# Reading a Helical Binder Against Acetolactate Synthase, Change by Change

The target is acetolactate synthase from Alphaproteobacteria, an enzyme that catalyses an early step in making branched-chain amino acids. The sequence shown may be only one domain of it.

Target sequence: MSAVFCFSVHSEPSPSALPRVLEVFAHRGYVPERCHARLEGRDGQELAIEVQLGGLDPAEAERLAKRLERIVTVDAVLWTEKKRCLVPSSPS

The binder is a 92-residue helical miniprotein.

Starting binder sequence: QIIIRKLRKAKRILRFIIRFVLRNLPDFLEELEEEEEEEEEDYKESEKNLERRGKIIAYELKRRGSASAIHIARAALRILKEIRRLEEEAEQ

In silico complex, binder last:
């Protein structure tokens, strides 16, 4: 199994945050394999967006992360490589 | 009030980074694996642990040297610096 690149974005809970995050990937021709968005924290003050996809290398992942950081509501962007799970659509 | 709000936000970002590391780099730091329990302790003790854990993570990530580790370490160090600055400002 090839590597999966996992991006995790911490954002203010703006209605435009999720669309803008996804547009970064779409603009570069990527279709996420998984995408999760979740409001967290007291009073829903944190939006956590997770995007996973393959077919990248670390240099491209860094470029994507820098693009994501330019979104005004985004406070932090992290990424790492992971091995693919044998049950890719399950909750783990 | 503004300083306290900014400090609270900075700490949320640091917690986000720590959670990301523990979830995606599970064998990274044994000292941090006990964090999955409810930290009961009062507010002040939790805050000291947060910054200490952030420093440990940033240091160990820099030692690893992978592109993702360096990226995460930079994010952690940046937010730790911001927290220290805001704490100093709050004392004035």
């Amino acid at each position: 199994m090839s590597a999966v690149f996992c991006f995790s974005v911490h954002s203010e809970p703006s209605p435009s945050a999720l669309p803008r995050v996804l547009e970064v990937f779409a603009h570069r021709g990527y279709v996420p394999e998984r995408c999760h968005a979740r409001l967290e924290g007291r009073d829903g003050q944190e939006l956590a967006i997770e995007v996973q996809l393959g077919g990248l290398d670390p240099a491209e992942a860094e470029r994507l992360a820098k693009r994501l950081e330019r979104i005004v509501t985004v406070d932090a962007v992290l990424w790492t490589e992971k091995k693919r799970c044998l049950v890719p659509s399950s909750p783990s | 009030q503004i300083i306290i709000r900014k400090l609270r936000k900075a700490k949320r970002i640091l917690r986000f980074i720590i959670r990301f590391v523990l979830r995606n780099l599970p064998d990274f730091l044994e000292e941090l694996e006990e964090e999955e329990e409810e930290e009961e302790e009062d507010y002040k003790e939790s805050e000291k642990n947060l910054e200490r854990r952030g420093k440990i993570i940033a240091y160990e990530l820099k030692r690893r040297g992978s592109a993702s580790a360096i990226h995460i370490a930079r994010a952690a160090l940046r937010i730790l610096k911001e927290i220290r600055r805001l704490e100093e400002e709050a004392e004035q």

The site on the target is mostly strand, with one helix alongside. Its middle is fairly greasy, with L78 and W79 prominent, while acidic residues such as E12, E40, E46, E62 and D75 lie around it. The starting binder meets it with two helices. On helix 1, F16 and F20 rest on the strands, while K9, R12 and R19 pair with acids. On helix 5, A67, S68, H71 and I72 cover L78 and W79.

Nothing here has been tested at the bench: the structures and the binding outcomes are all computed. Whether any of these designs really binds is unknown.

Each mutant below carries several changes to the running best, which at first is the starting design.

## 1. I13K/R19K/H71K

What happens when three lysines go in, at 13 and 19 on helix 1 and at 71 on helix 5?

Result: This mutant is far less likely to bind, by the model, and the running best stays. K13 still lies against the target's D75, and K19 keeps the salt bridge to E40 that R19 made. The clearest difference is at 71. H71 hydrogen-bonds to E62 and to the backbone of V77 while covering L78 and W79; K71 has only a salt bridge to E62. Probably a flexible charged chain is a poor stand-in for a ring over greasy residues.

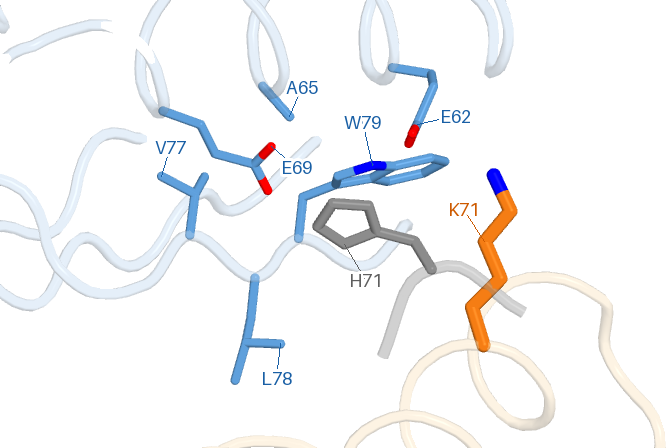
Close-up of H71K, with the old side chain gray, the new one orange and target residues including E62, V77, L78 and W79 blue. Dashes in these pictures mark polar contacts in a single prediction; some don't hold up in repeat predictions, and the text doesn't count them.

## 2. F16V/F20M/R23F

How does helix 1 fare when two phenylalanines become aliphatic and an arginine becomes phenylalanine?

Result: By the model, binding is far less likely, so the running best is unchanged. Before the changes, F16 sits among S8, V9, H10, A76 and L78, and F20 among S8, L78, W79 and T80. R23 pairs with nothing and lies near a like charge, the target's R38. The mutant has no reliable predicted placement, so its new contacts can't be read. Losing both aromatic rings from the center is a plausible cause, but the changes came together.

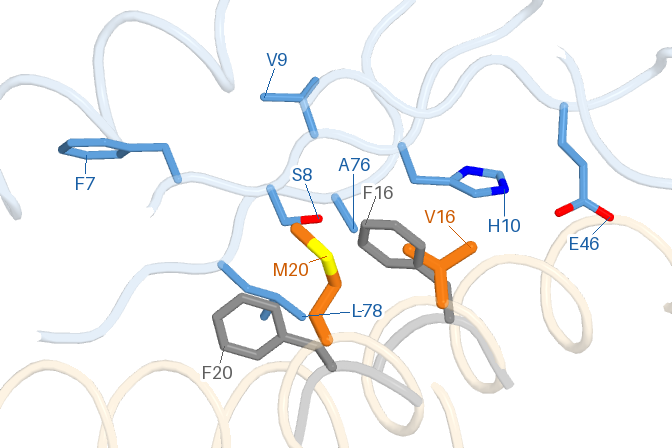
Close-up of F20M and F16V, laid onto the earlier design's pose, with target residues including S8, H10, A76 and L78.

## 3. L25I/H71V/I72M

Can aliphatic side chains serve at 71 and 72 on helix 5, with isoleucine at 25 in the loop after helix 1?

Result: The model rates this mutant far less likely to bind, and it is not carried forward. M72 still covers L78, as I72 does, and L25 had only a marginal touch on T80 to lose. H71 gives up much more: V71 just grazes E62 and W79. Valine has no polar group in its side chain to replace the histidine's hydrogen bonds, which may be part of the cost.

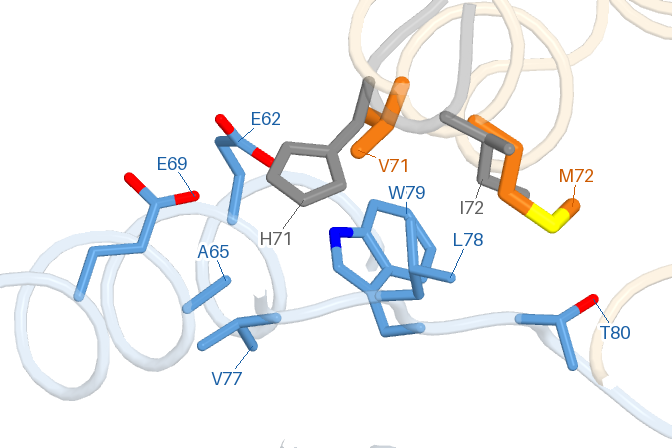
Close-up of H71V and I72M, with target residues including E62, V77, L78 and W79.

## 4. I4R/R19K/N49S

What do two changes on helix 1 and one on helix 4 do together?

Result: This mutant is more likely to bind, by the model, and becomes the new running best. K19 keeps the salt bridge to E40, as expected from a swap of one positive charge for another. Residues 4 and 49 touch no target residue before or after, and S68 even loses its contact with T80. The contacts therefore don't explain the gain, and it can't be assigned to any one change.

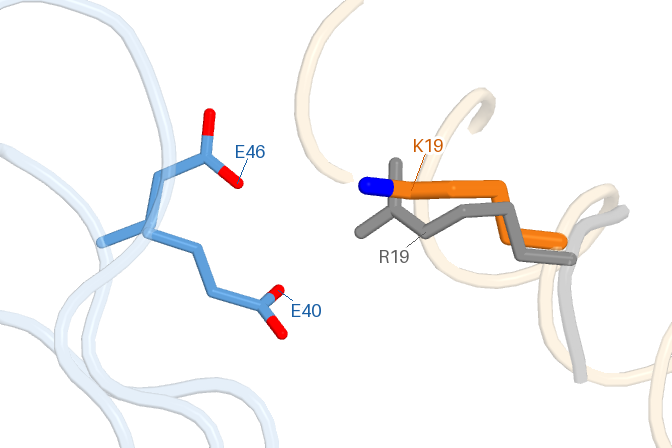
Close-up of R19K, with target residues E40 and E46.

## 5. F20Y/A67K/H71Y

Does the site accept tyrosine at 20 and 71, with lysine at 67 on helix 5?

Result: Binding becomes far less likely, by the model; the running best holds. Y20 gains hydrogen bonds to T80 but leaves W79. K67 also leaves W79, for P58. Y71 stays against E62 and W79, yet loses L78 and the histidine's hydrogen bonds to E62 and the V77 backbone. Elsewhere, R12 drops its salt bridge to E46. Weaker cover over W79 may matter here, though the changes can't be separated.

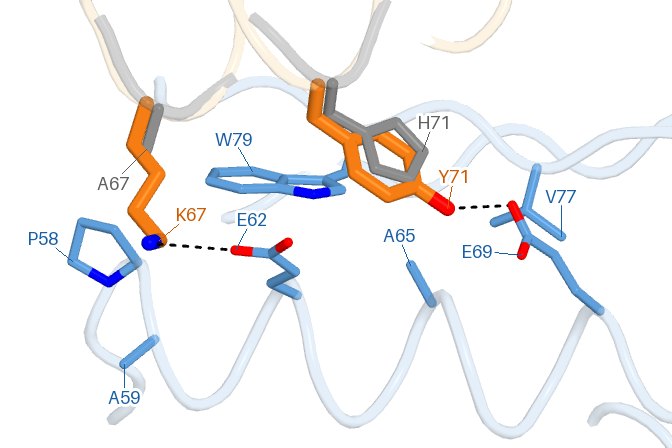
Close-up of H71Y and A67K, with target residues including P58, E62, V77 and W79.

## 6. N24Y/E39L/A69E

What follows from a tyrosine near the end of helix 1, a leucine at 39 in a loop and a glutamate at 69 on helix 5?

Result: The mutant is more likely to bind, by the model, and it replaces the running best. N24 touches T80 and K82 and hydrogen-bonds to K82. Y24 gives up that bond but reaches C6 as well as T80 and K82. The binder's L39 and E69 touch nothing on the target. The broader tyrosine may help by covering more surface, but the credit is shared among all the changes.

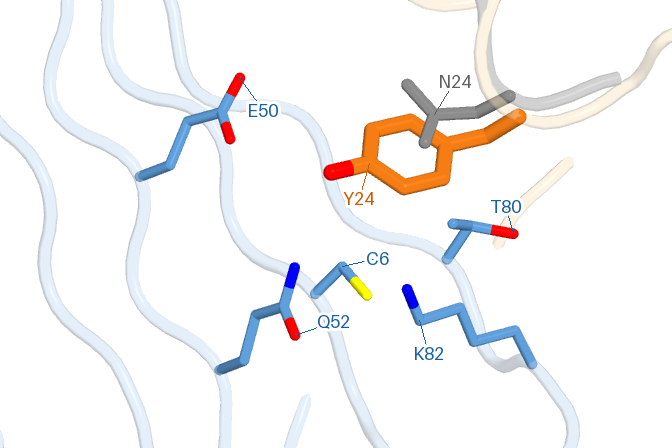
Close-up of N24Y, with target residues including C6, T80 and K82.

## 7. L7V/R64V/A75L

What is the effect of three changes at or beyond the edge of the contact area, on helices 1, 4 and 5?

Result: By the model, this mutant is far less likely to bind, and the running best remains. V7 and V64 touch no target residue, like the side chains they replace. L75 grazes A76 and L78, where A75 only brushed L78. The losses are nearby: A67 leaves W79, and H71 leaves E62. Perhaps the bulkier leucine shifts helix 5 slightly, but the other changes could contribute.

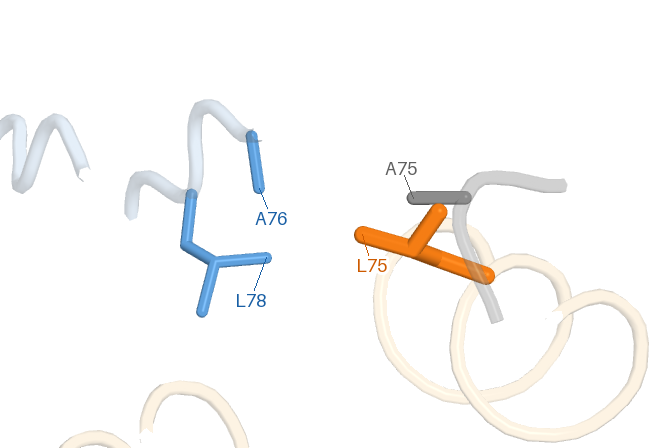
Close-up of A75L, with target residues A76 and L78.

## 8. E30K/E31A/E60H

Do changes on helices 2 and 4, away from the target, make any difference?

Result: They do, by the model: binding is less likely, and the running best stays. None of these positions touches the target before or after. The one recorded loss is K19's salt bridge to E40, which may contribute, but the contacts don't show how distant changes would cause it.

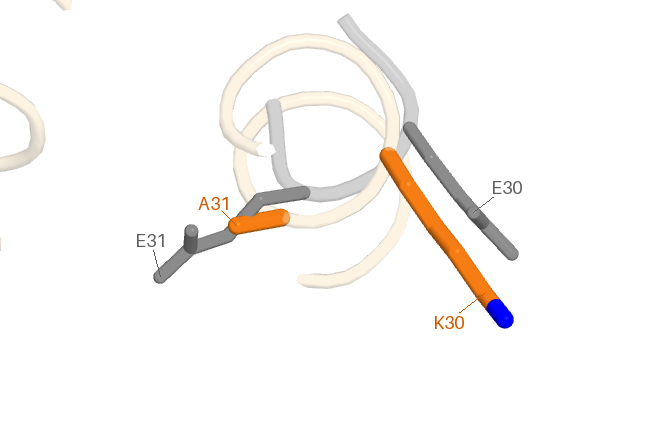
Close-up of E30K and E31A, with no target residue close enough to be drawn.

## 9. R12N/H71Q/A75L

Can uncharged, polar side chains replace R12 and H71 while leucine sits at 75?

Result: The model makes this mutant less likely to bind, so it is set aside. N12 stays against E46 but has a hydrogen bond in place of the salt bridge. Q71 keeps L78 and W79 and bonds to the W79 backbone, but loses E62, the target's E69 and the V77 backbone. L75 settles on L78. Glutamine's lack of an aromatic ring may count against it, though R12N and A75L are also in play.

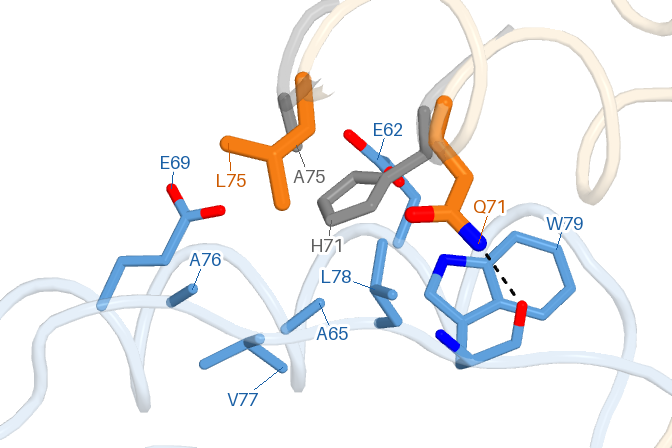
Close-up of H71Q and A75L, with target residues including E62, V77, L78 and W79.

## 10. R12N/R23K/E51L

What if R12N comes with a lysine at 23 and a leucine at 51 on helix 4?

Result: Binding is about as likely as before, by the model, and the running best is kept. N12 again trades the salt bridge to E46 for a hydrogen bond. K23 holds the salt bridge to E50 that R23 makes in the running best, as a like-charged residue can. L51, like E51, touches nothing on the target.

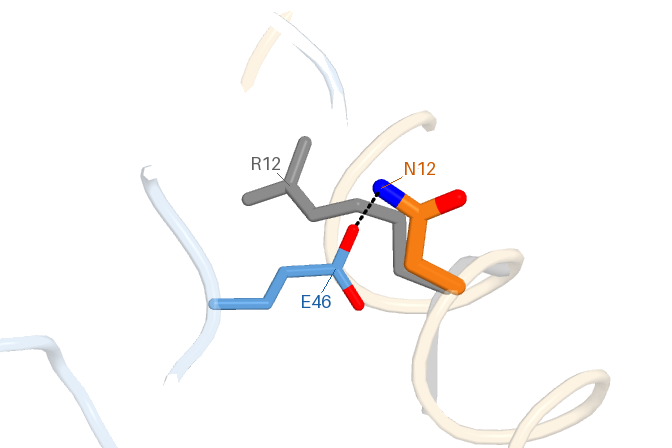
Close-up of R12N, with target residue E46.

## 11. R12N/I18A/H71Q

And if R12N and H71Q are joined by an alanine at 18, on helix 1?

Result: This one is less likely to bind, by the model, and the running best doesn't change. Position 18 has no target contact either way. N12 keeps its hydrogen bond to E46. Q71 holds W79 and its backbone but loses L78, E62, E69 and the V77 backbone. New contacts from Y24 to E50 and from S68 to T80 don't offset the change, perhaps because glutamine covers less than histidine's ring.

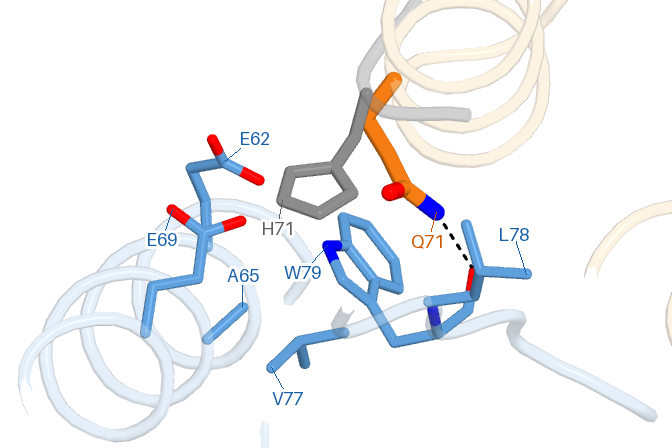
Close-up of H71Q, with target residues including E62, V77, L78 and W79.

## 12. R23K/S68G/I72V

How much do small trims at 68 and 72 on helix 5 matter, alongside lysine at 23?

Result: The mutant is less likely to bind, by the model; the running best stands. K23 keeps its salt bridge to E50, and V72 still lies on L78. G68 only skims W79, where S68 rests properly. F16 also loses A76, and H71 loses L78. Glycine's missing side chain probably thins the cover over W79, though valine at 72 is smaller too.

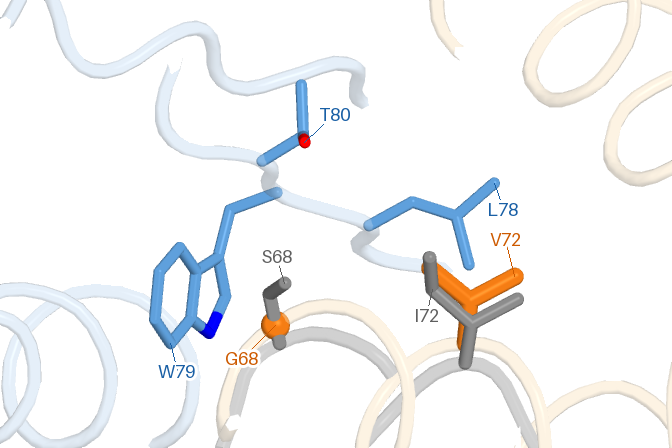
Close-up of I72V and S68G, with target residues L78, W79 and T80.

## 13. F16L/F20Y/A67G

What becomes of the central contacts with leucine at 16, tyrosine at 20 and glycine at 67?

Result: Binding is far less likely, by the model, and the running best is retained. L16 keeps only H10 from the set that F16 covers. Y20 holds L78 and T80 but loses S8 and W79, which G67 hardly reaches. The salt bridges from K19 to E40 and R23 to E50 also go. Loss of aromatic bulk at 16 is a likely contributor, but not an isolated one.

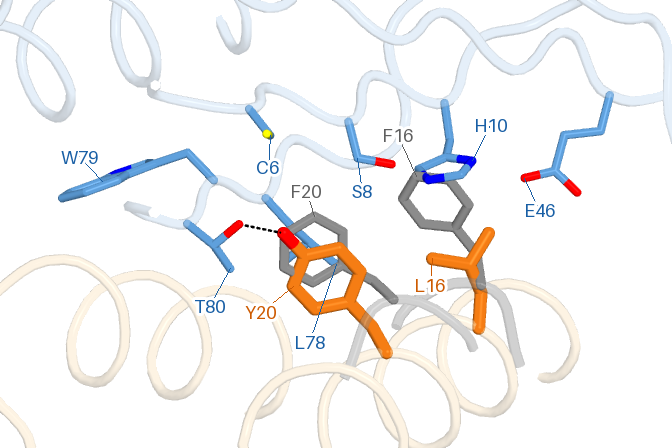
Close-up of F20Y and F16L, with target residues including S8, H10, L78 and W79.

## 14. I13K/I72V/A75T

Does lysine at 13 suit the acidic D75 when valine sits at 72 and threonine at 75?

Result: By the model, the mutant is far less likely to bind, and it goes no further. K13 lies against D75, as I13 does, with no salt bridge predicted. V72 stays on L78, T75 joins it there, and Y24 gains a hydrogen bond to E50. The contacts look largely preserved and don't explain so large a drop.

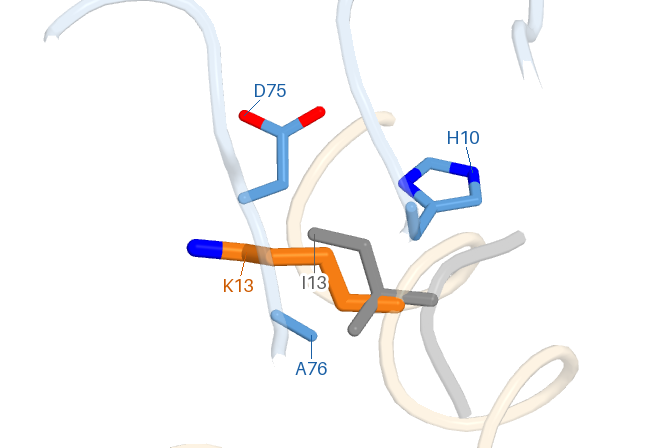
Close-up of I13K, with target residues H10, D75 and A76.

## 15. I17Y/K19I/Y24H

How does helix 1 respond to tyrosine at 17, isoleucine at 19 and histidine at 24?

Result: It is far less likely to bind, by the model, so the running best is unchanged. Y17 still covers L78. H24 keeps T80 and K82, with a hydrogen bond to K82, but loses C6. I19 touches nothing, whereas K19 pairs with E40. An uncharged side chain can't make that salt bridge, which probably accounts for some of the drop.

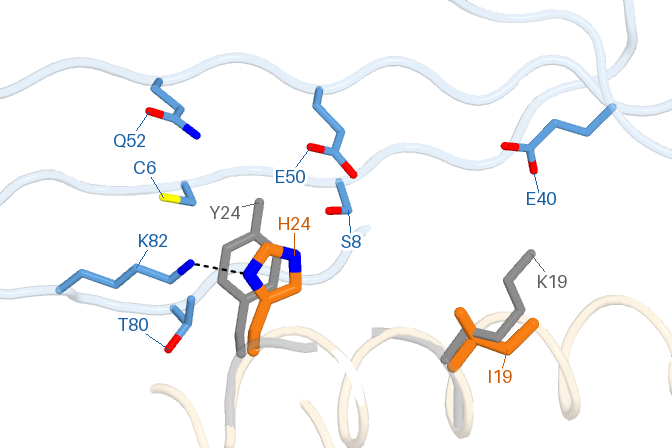
Close-up of Y24H and K19I, with target residues including C6, E40, T80 and K82.

## 16. L25Y/H71Q/A75L

What if H71Q and A75L come with a tyrosine at 25?

Result: The model sees little difference: binding is about as likely, and the running best is kept. Q71 still lies on W79 and bonds to its backbone, without H71's other contacts. Y25 forms a hydrogen bond to T80, where L25 makes only a slight touch, and L75 rests on L78. These additions may make up for what H71 gave, though no variant tests them singly.

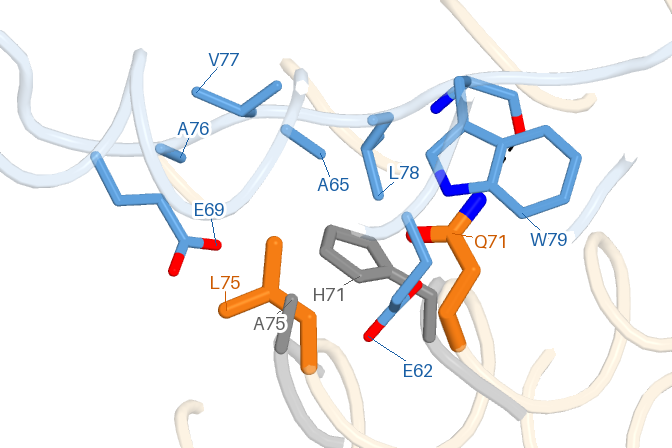
Close-up of H71Q and A75L, with target residues including E62, V77, L78 and W79.

## 17. R12K/F20Y/Y24F

What do three conservative-looking swaps along helix 1 do?

Result: Binding is far less likely, by the model, and the running best remains. K12 loses the salt bridge to E46 and just skirts Q45 and E46. Y20 hydrogen-bonds to the backbone of C6 and T80 but no longer covers W79. F24 leaves C6 and T80, with slight touches on E50 and K82. The new polar group at 20 may sit poorly in a greasy patch, despite its hydrogen bonds.

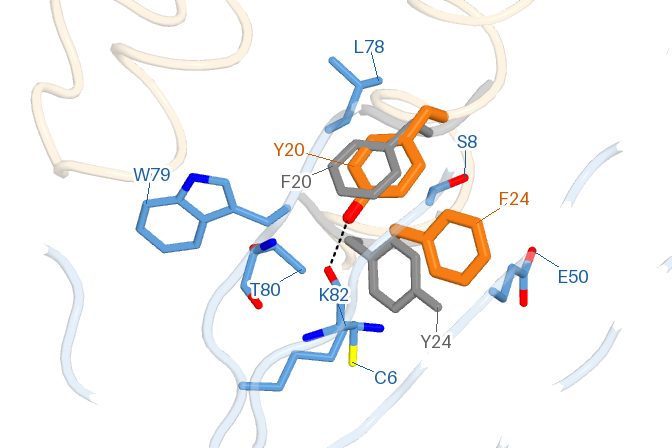
Close-up of F20Y and Y24F, with target residues including C6, L78, W79 and T80.

## 18. I13N/F16I/K19A

Can helix 1 manage with asparagine at 13, isoleucine at 16 and alanine at 19?

Result: By the model, it is far less likely to bind, and the running best carries on. N13 hardly meets D75. I16 keeps H10 and gains E46 but loses S8, V9, A76 and L78. A19 has no charge to pair with E40. R12 gains a salt bridge to D75 and Y24 a hydrogen bond to E50, yet the overall prediction is still much poorer. Isoleucine's smaller size probably explains some of the lost contact.

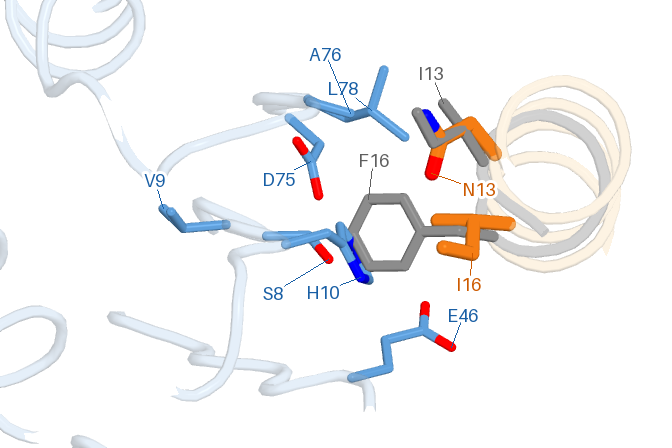
Close-up of F16I and I13N, with target residues including S8, H10, D75 and L78.

## 19. Y24H/H71Q/I72V

What happens when histidine at 24 meets glutamine at 71 and valine at 72?

Result: The mutant is far less likely to bind, by the model, and the running best stays. H24 keeps C6 and T80 but loses K82. Q71 bonds to the V77 and W79 backbones and touches L78 and W79, but loses E62 and E69. V72 remains on L78. Smaller side chains at all these positions may thin the interface, with no way to apportion the loss.

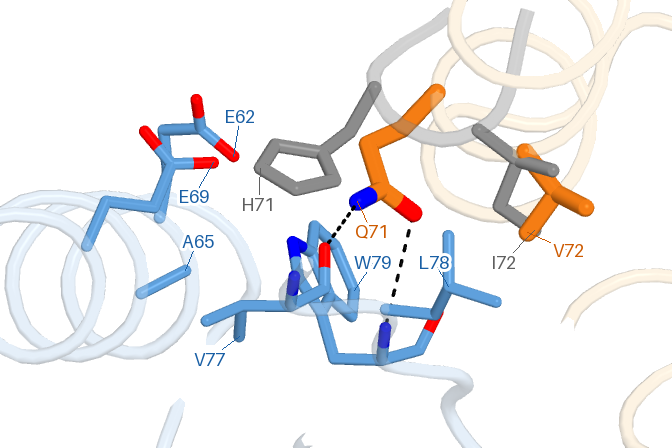
Close-up of H71Q and I72V, with target residues including E62, V77, L78 and W79.

## The overall best

The best design by the model is the mutant from section 6. It differs from the start by I4R, R19K, N24Y, E39L, N49S and A69E.

Final binder sequence: QIIRRKLRKAKRILRFIIKFVLRYLPDFLEELEEEEEELEEDYKESEKSLERRGKIIAYELKRRGSASEIHIARAALRILKEIRRLEEEAEQ

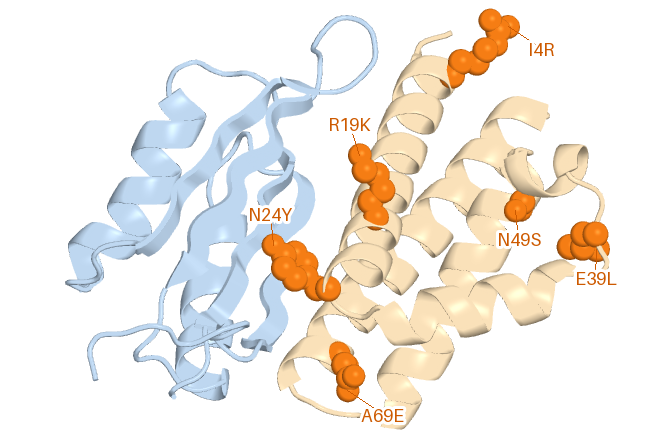
The whole final complex, with the target pale blue, the binder pale orange and the side chains that differ from the start shown as orange spheres.

## What this target wants from a binder

The predictions favor a greasy, aromatic center on helix 1. F16 and F20 cover S8, L78 and their neighbors, and every replacement tried at either position belongs to a mutant rated far less likely to bind. Smaller aliphatics at 16, and methionine or tyrosine at 20, are best avoided, though none was tested alone.

Around that center, positive charge suits the acids. Arginine or lysine at 19 can pair with E40, and the mutants with an uncharged residue there do much worse. Either also pairs with E50 from position 23. At 12, arginine bridges to E46; asparagine is tolerated in one combination, while lysine appears only in a poor one. Charge is no cure-all: lysine at 13, beside D75, appears only in mutants that do far worse.

Position 24 favors tyrosine over C6, T80 and K82, with histidine and phenylalanine both found in poor company. On helix 5, small residues at 67 and 68 fit against W79, but glycine may be too small. Histidine at 71 combines a ring with hydrogen bonds; glutamine holds level only once, beside L25Y and A75L. Isoleucine at 72 is the safe choice over L78, although its substitutes keep that contact and their cost is unproven.

Finally, changes away from the interface can shift the prediction in either direction, and the contacts do not always say why.